Scientist: A lysine juts from a helix of our target, a bacterial addiction module toxin of the RelE/StbE family, and faces a cluster of aspartates on an antibody Fv.

The target sequence is MSFALVTTQHFERRARKFLRKHPDLRQALRDTLDGLCRDPFQPKLKLHPLSGNLGGVQAVSVTYSYRVTLLVRVTEQEIVLLDIGTHDEVYR

The starting Fv is VH: QVQLVQSGAEVKKPGASVKVSCKAFGYNFNRYIMHWVRQAPGQGLEWVGWIDPPDGDTNYAQKFQGRVTMTRDTSISTAYMELSRLRSDDTAVYYCARYDSKSPALDIWGQGTMVTVSS VL: DIQMTQSPSSVSASVGDRVTIACRASESIGTILNWYQQRPGKAPQLLIYAASNLQSGVPSRFSGSGSGTDFTLTINSLQPEDFATYYCQQSYNDPFTFGGGTKLEIK

Backbone model:
Amino acid sequence: MSFALVTTQHFERRARKFLRKHPDLRQALRDTLDGLCRDPFQPKLKLHPLSGNLGGVQAVSVTYSYRVTLLVRVTEQEIVLLDIGTHDEVYR
Amino acid sequence: QVQLVQSGAEVKKPGASVKVSCKAFGYNFNRYIMHWVRQAPGQGLEWVGWIDPPDGDTNYAQKFQGRVTMTRDTSISTAYMELSRLRSDDTAVYYCARYDSKSPALDIWGQGTMVTVSS
Amino acid sequence: DIQMTQSPSSVSASVGDRVTIACRASESIGTILNWYQQRPGKAPQLLIYAASNLQSGVPSRFSGSGSGTDFTLTINSLQPEDFATYYCQQSYNDPFTFGGGTKLEIK
């Protein structure tokens, strides 16, 4: 199963800021994005919804402390990357 | 409750500047990018730009580059948009709107500030 | 820049009708398309985000669909309070761009 990653300019800006603050996490982020392309449902990614809306925005783990938020479009086999940050930054 | 409250209407002459404020209530101002959108009388919506509160980073629509400056004061949860060298076609209602990356959309809007530029 | 083309520019309909508004993006935006309702003299309000998700408090008679370049807002069983202008908007890339609007008038 293979998914194309689609970014937004917001995600690109946030990812650059994230990597400036956490240069040691560059490989972890690459591994997360590669994992999403192969199979977003694999258990280690810990894909989960941010709210009760199961069709809405979801999150995956980069590390214990950091998340990427996204929309999974199964029919189109696309993942839209939305944001990156700490648990508190991506949850209320 | 979450809301955005903007400064009052302004009447300006061509060549002047205007600074509109937008105060956020009921949420963490530093967690959300603030956008500015304008609407000329009887017209559609036009994006002006955004400001990111923690670091003050901005991006402006090309037509406003060089005339618009967006700033913020995080201590009072307030965003500002200043438009200089005003012309009559800058007459519009100016809105601030919060960007929520979880939607991802402009989910909360201020009430709007009418700026009238007349000679 | 991504141009958003909205049609029709106005529509006249009766209470209880089904109304459909179309929005087309000049390039693919995935599902990163939002719909706003603006009543006369008021600020826009978010209605639908990410093509098909209802904002909290929005009646279920509103629905959205589409992906890529072609999107639709549907109002089932039109009510008097739905008299407003509707805008689509992409939040995929800067600058955020809006459709030209659709003014919905009640017969």

Colleague: That is target Lys17. All structures and binding effects here are computed, with nothing measured. H: and L: mark the antibody's heavy and light chains, target residues have no prefix, and numbering is sequential along each chain. Each step is compared with the baseline, the best design so far.

Scientist: What is the verdict on H:Arg98 to Asp with L:Ala50 to Tyr: tighter, looser or the same?

Colleague: Much looser, by prediction, with no reliable placement on the target. H:Arg98 in CDR-H3 has no lasting target contact, and L:Ala50 in CDR-L2 only grazes Leu71. The charge reversal may disturb the loop, or tyrosine may crowd the interface; this step cannot separate them.

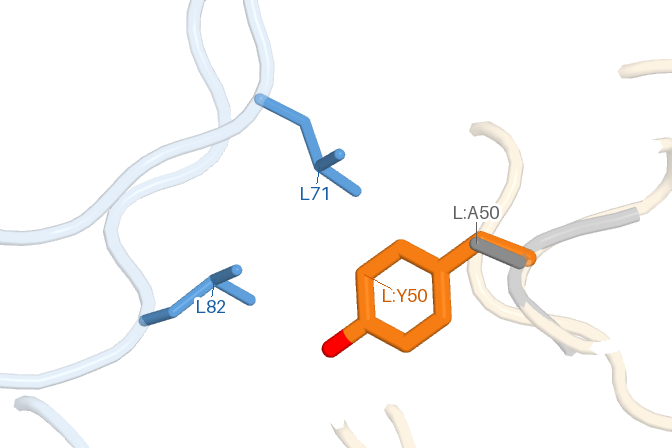
L:Ala50 to Tyr is overlaid on the earlier pose near Leu71 and Leu82, with the old side chain gray, the new orange and target residues blue. In every panel, a dashed line is a polar contact in that particular model; the description keeps to bonds found in a majority of the models.

Scientist: Does L:Gly30 to Ile with L:Asn93 to Phe strengthen binding?

Colleague: No, predicted binding gets far weaker. The CDR-L1 glycine brushes Arg73, and the CDR-L3 asparagine brushes Gln9. With both swaps the complex becomes uncertain, perhaps because one or both sites cannot take hydrophobic bulk.

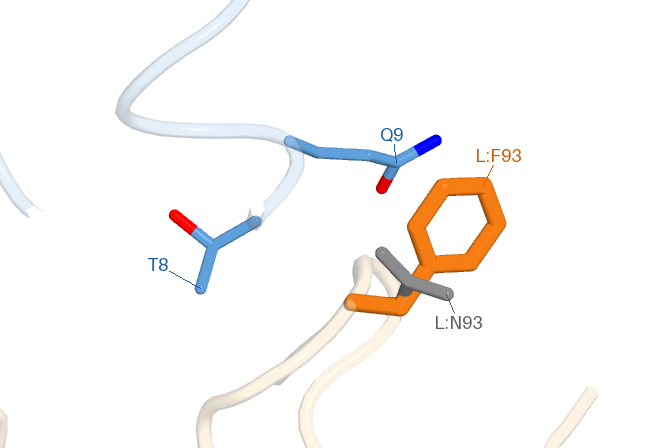
L:Asn93 to Phe is overlaid on the earlier pose beside Thr8 and Gln9.

Scientist: How does L:Asp94 to Ser affect complex formation?

Colleague: It is predicted to be strongly disfavoured. This CDR-L3 aspartate rests against Gln9 and hydrogen-bonds to it through its own backbone. Serine could offer that backbone too, yet no dependable pose emerges, suggesting that the side chain matters.

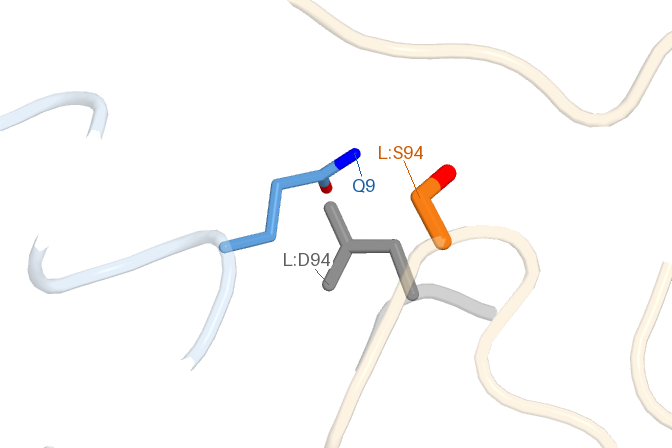
L:Asp94 to Ser is shown beside Gln9.

Scientist: Does H:Arg31 to Lys with H:Ser101 to Ala make the antibody stickier?

Colleague: No, less sticky in the model. In CDR-H1, arginine's salt bridge with Glu89 gives way to a lysine that bonds to the Asp88 backbone and lies against Arg92. In CDR-H3, alanine touches His10 and Asp83 but lacks serine's hydrogen bond to Asp83. Either loss could be responsible.

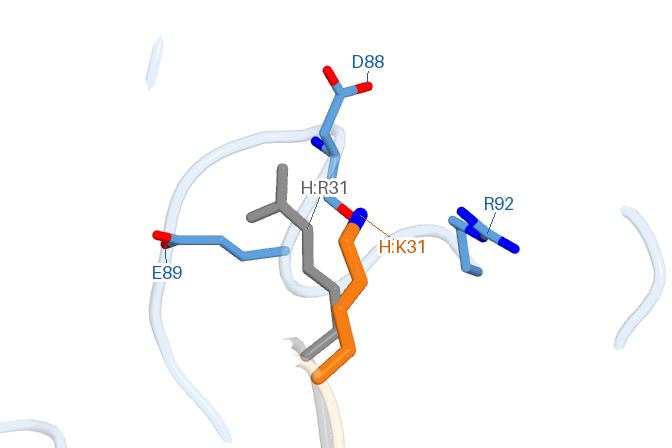
H:Arg31 to Lys appears with Asp88, Glu89 and Arg92.

Scientist: Does binding drop with H:Asp55 to Ile?

Colleague: Yes, it is predicted to drop sharply. H:Asp55 joins its CDR-H2 neighbours H:Asp52 and H:Asp57 in salt bridges to Lys17. Isoleucine cannot pair with that charge, which may be why the variant has no convincing fit.

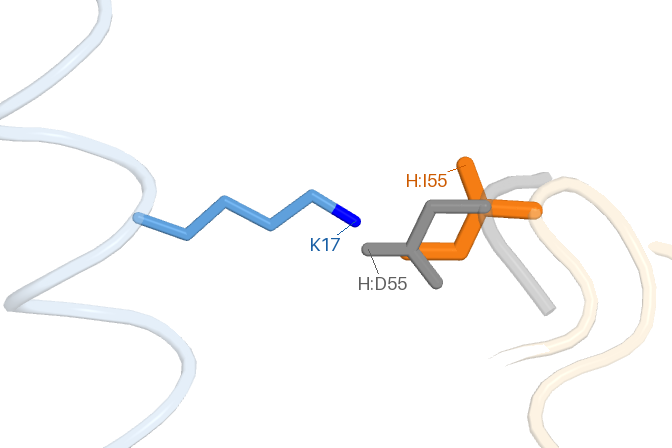
H:Asp55 to Ile is shown next to Lys17.

Scientist: Is H:Ser101 to His tighter, looser or the same?

Colleague: Far looser, as computed. Serine sits against Asp83 and hydrogen-bonds to it, whereas histidine leaves the binding arrangement unresolved. Its ring is plausibly too large for the space.

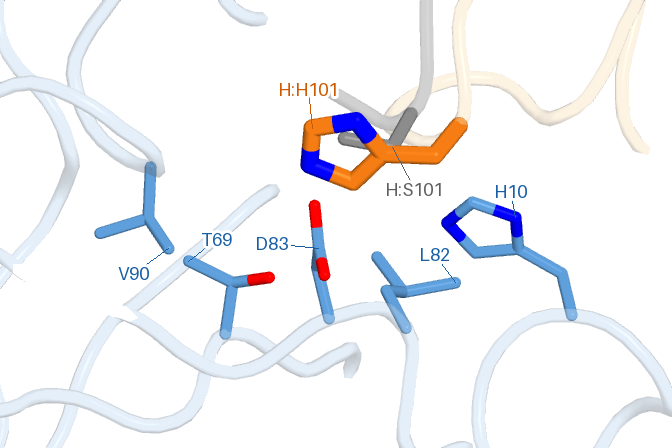
H:Ser101 to His appears among His10, Thr69, Leu82, Asp83 and Val90.

Scientist: Does H:Ile33 to Tyr with L:Ile32 to Asn strengthen binding?

Colleague: No, modelled binding gets much weaker, with no trustworthy pose. H:Ile33 in CDR-H1 skims His10 and Arg13, while L:Ile32 in CDR-L1 leans on Val80. Tyrosine may crowd the helix, or polar asparagine may spoil a hydrophobic contact. The starting design remains the baseline.

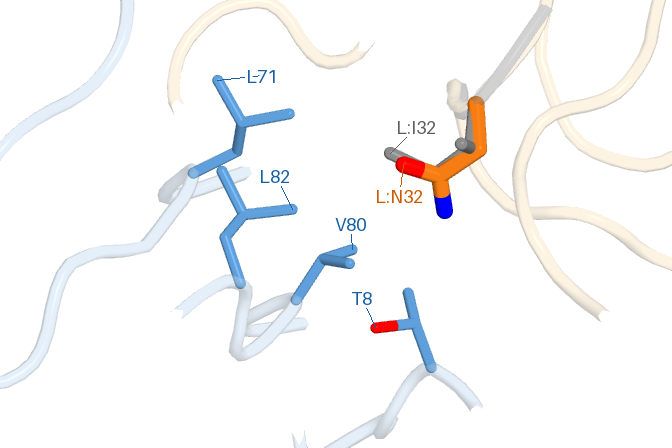
L:Ile32 to Asn is overlaid on the earlier pose near Thr8, Leu71, Val80 and Leu82.

Scientist: What happens to complex formation with H:Asp57 to Glu and H:Lys102 to Ser?

Colleague: It is predicted to be favoured, so both swaps enter the baseline. The longer glutamate keeps the Lys17 salt bridge and also reaches Arg13. In CDR-H3, lysine touches Leu50 but sits near the similarly charged Arg92; serine removes that charge and makes only glancing contacts. L:Thr31 loses touch with Arg73. Neither swap can take the credit alone.

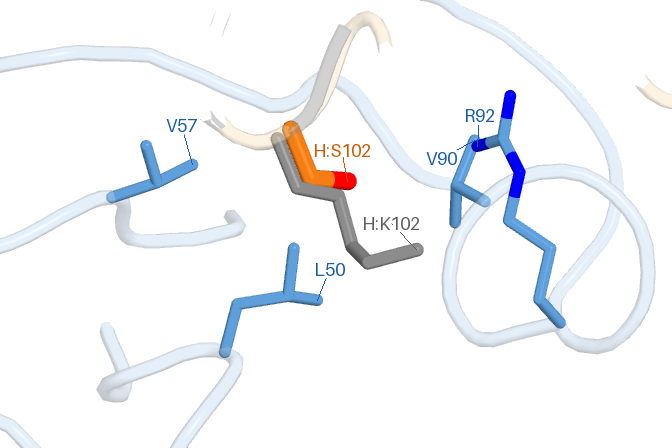
H:Lys102 to Ser is shown with Leu50, Val57, Val90 and Arg92.

Scientist: Does returning H:Glu57 to Asp make it stickier?

Colleague: No, it is predicted to be about equally sticky. Aspartate gives up Arg13 but holds Lys17, and L:Thr31 regains Arg73. The extra reach seems to matter little, and the baseline keeps glutamate.

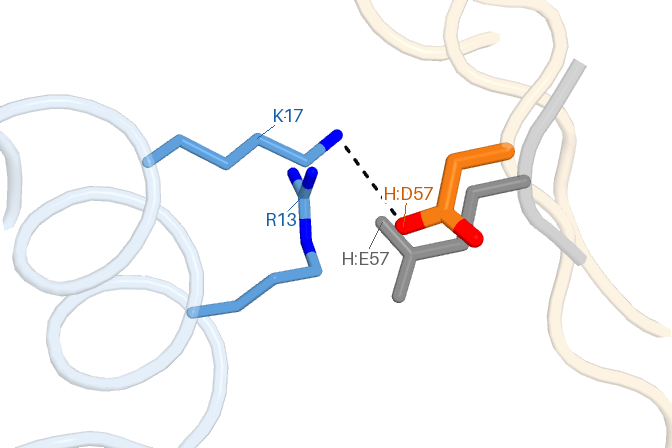
H:Glu57 to Asp appears beside Arg13 and Lys17.

Scientist: Take L:Gly30 to Ser. Does binding drop?

Colleague: No, predicted binding climbs greatly, and serine joins the baseline. Where glycine scarcely meets Arg73, serine hydrogen-bonds to Glu78. Nearby, L:Thr31 settles against Arg73, L:Ile32 reaches Thr8, and framework L:Ser67 bonds to Arg73. A small polar side chain may seat this whole edge better.

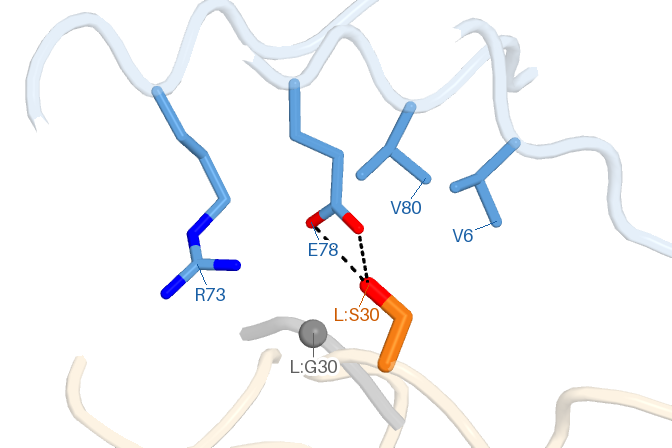
L:Gly30 to Ser is shown with Val6, Arg73, Glu78 and Val80.

Scientist: Your verdict on H:Ile33 to Asp: tighter, looser or the same?

Colleague: Tighter, by prediction, and it carries forward. Isoleucine's faint contact with His10 and Arg13 is replaced by a salt bridge to Arg13, while H:Glu57 gains one to Arg16. Another acid appears to suit this positively charged helix.

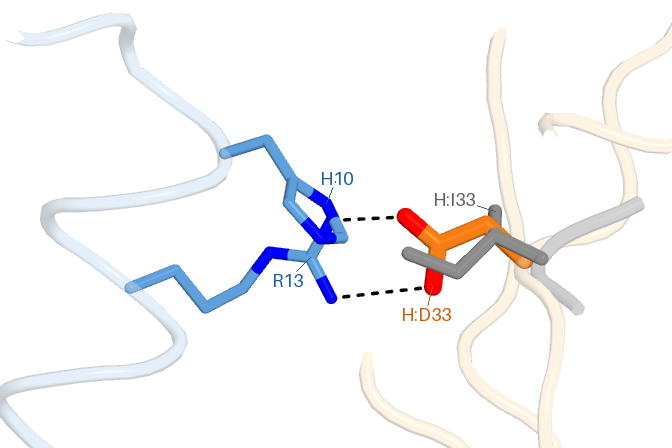
H:Ile33 to Asp appears next to His10 and Arg13.

Scientist: Does H:Ser101 to Glu strengthen binding?

Colleague: No, computed binding gets far weaker. Serine now hydrogen-bonds to both Asp83 and Arg92. Glutamate forms a salt bridge with Arg92 but presses against His10 and Asp83, putting acid beside acid. Repulsion and crowding probably outweigh the new bridge.

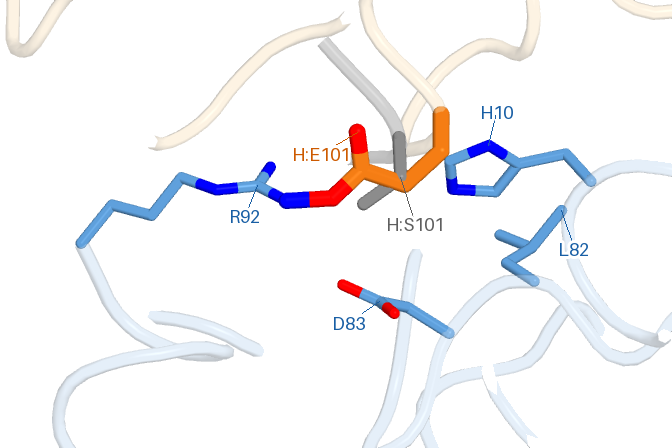
H:Ser101 to Glu is shown among His10, Leu82, Asp83 and Arg92.

Scientist: What does returning H:Ser102 to Lys do to complex formation?

Colleague: It is predicted to leave it about unchanged, so serine stays. Lysine makes firmer contact with Leu50, but H:Asp100 loses its salt bridge to Arg92, possibly an even trade. Undoing either half of the earlier pair thus costs little, albeit on different baselines, and the source of that gain remains unclear.

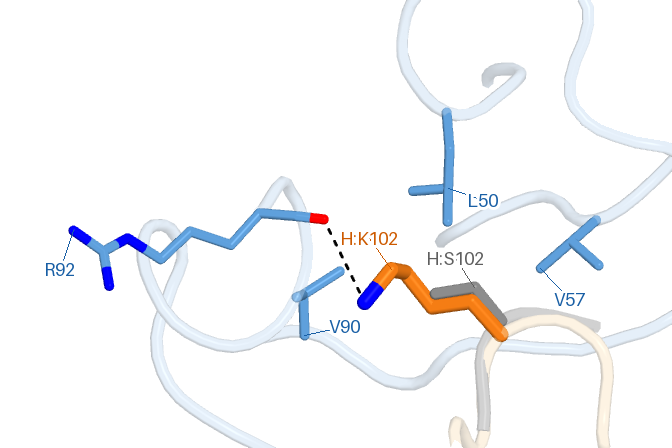
H:Ser102 to Lys appears with Leu50, Val57, Val90 and Arg92.

Scientist: Is the antibody stickier with H:Arg31 to Asn and H:Glu57 to Asp?

Colleague: No, about equally sticky in the model, and the baseline stands. Arginine lies against Asp88 and Glu89 and bonds to the Asp88 backbone; asparagine instead makes a backbone hydrogen bond to Arg92. The shorter acid lets go of Arg16 but retains Lys17, apparently enough here.

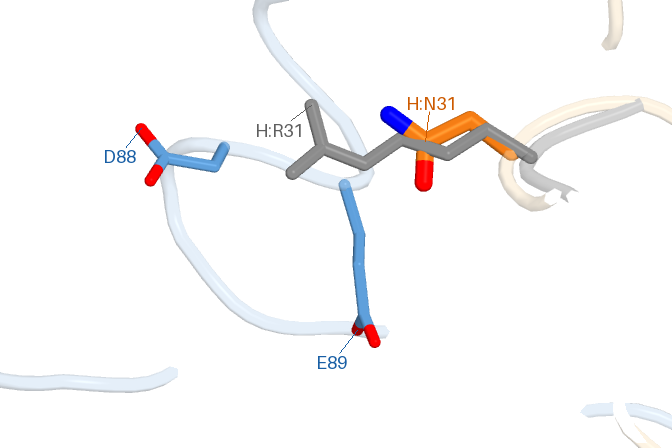
H:Arg31 to Asn is shown beside Asp88 and Glu89.

Scientist: Does binding drop with H:Arg31 to Asn alone?

Colleague: No, it is predicted to hold steady, and arginine stays. Asparagine hardly reaches Asp88, Glu89 or Arg92, and H:Glu57 loses its bridge to Arg16. That bridge and the arginine's contacts therefore look dispensable.

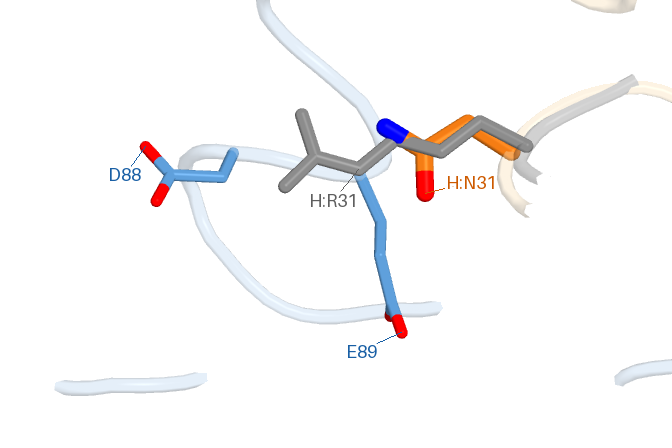
H:Arg31 to Asn appears with Asp88 and Glu89.

Scientist: Which design ranks highest overall?

Colleague: The one combining H:Ile33 to Asp, H:Asp57 to Glu, H:Lys102 to Ser and L:Gly30 to Ser. It is predicted to bind far better than the start, with a confidently modelled interface.

Its sequence is VH: QVQLVQSGAEVKKPGASVKVSCKAFGYNFNRYDMHWVRQAPGQGLEWVGWIDPPDGETNYAQKFQGRVTMTRDTSISTAYMELSRLRSDDTAVYYCARYDSSSPALDIWGQGTMVTVSS VL: DIQMTQSPSSVSASVGDRVTIACRASESISTILNWYQQRPGKAPQLLIYAASNLQSGVPSRFSGSGSGTDFTLTINSLQPEDFATYYCQQSYNDPFTFGGGTKLEIK

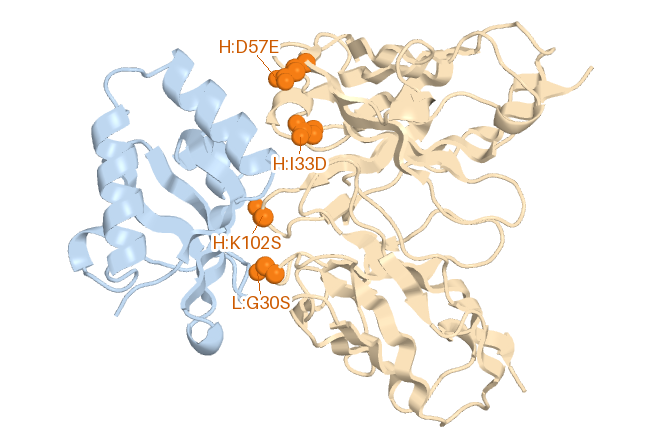
The whole final complex shows the target in pale blue, the antibody in pale orange and side chains that differ from the start as orange spheres.

Scientist: So what does this target want from a binder?

Colleague: The predictions favour acids facing Arg13 and Lys17: H:Asp33, H:Asp52, H:Asp55, and either H:Glu57 or aspartate. They also favour small hydroxyl side chains, with L:Ser30 at Glu78 and H:Ser101 between Asp83 and Arg92, and keeping L:Asp94 against Gln9. H:Trp50, H:Tyr99, H:Pro104, L:Ile32 and L:Tyr92 supply packing, although, like H:Asp52, none is tested alone. H:Arg31 tolerates asparagine, and H:Ser102 tolerates lysine.

They argue against a hydrophobic replacement for H:Asp55 and against bulk or negative charge in place of H:Ser101. Large side chains at lightly touching light-chain positions also look risky, though that evidence comes only from paired swaps.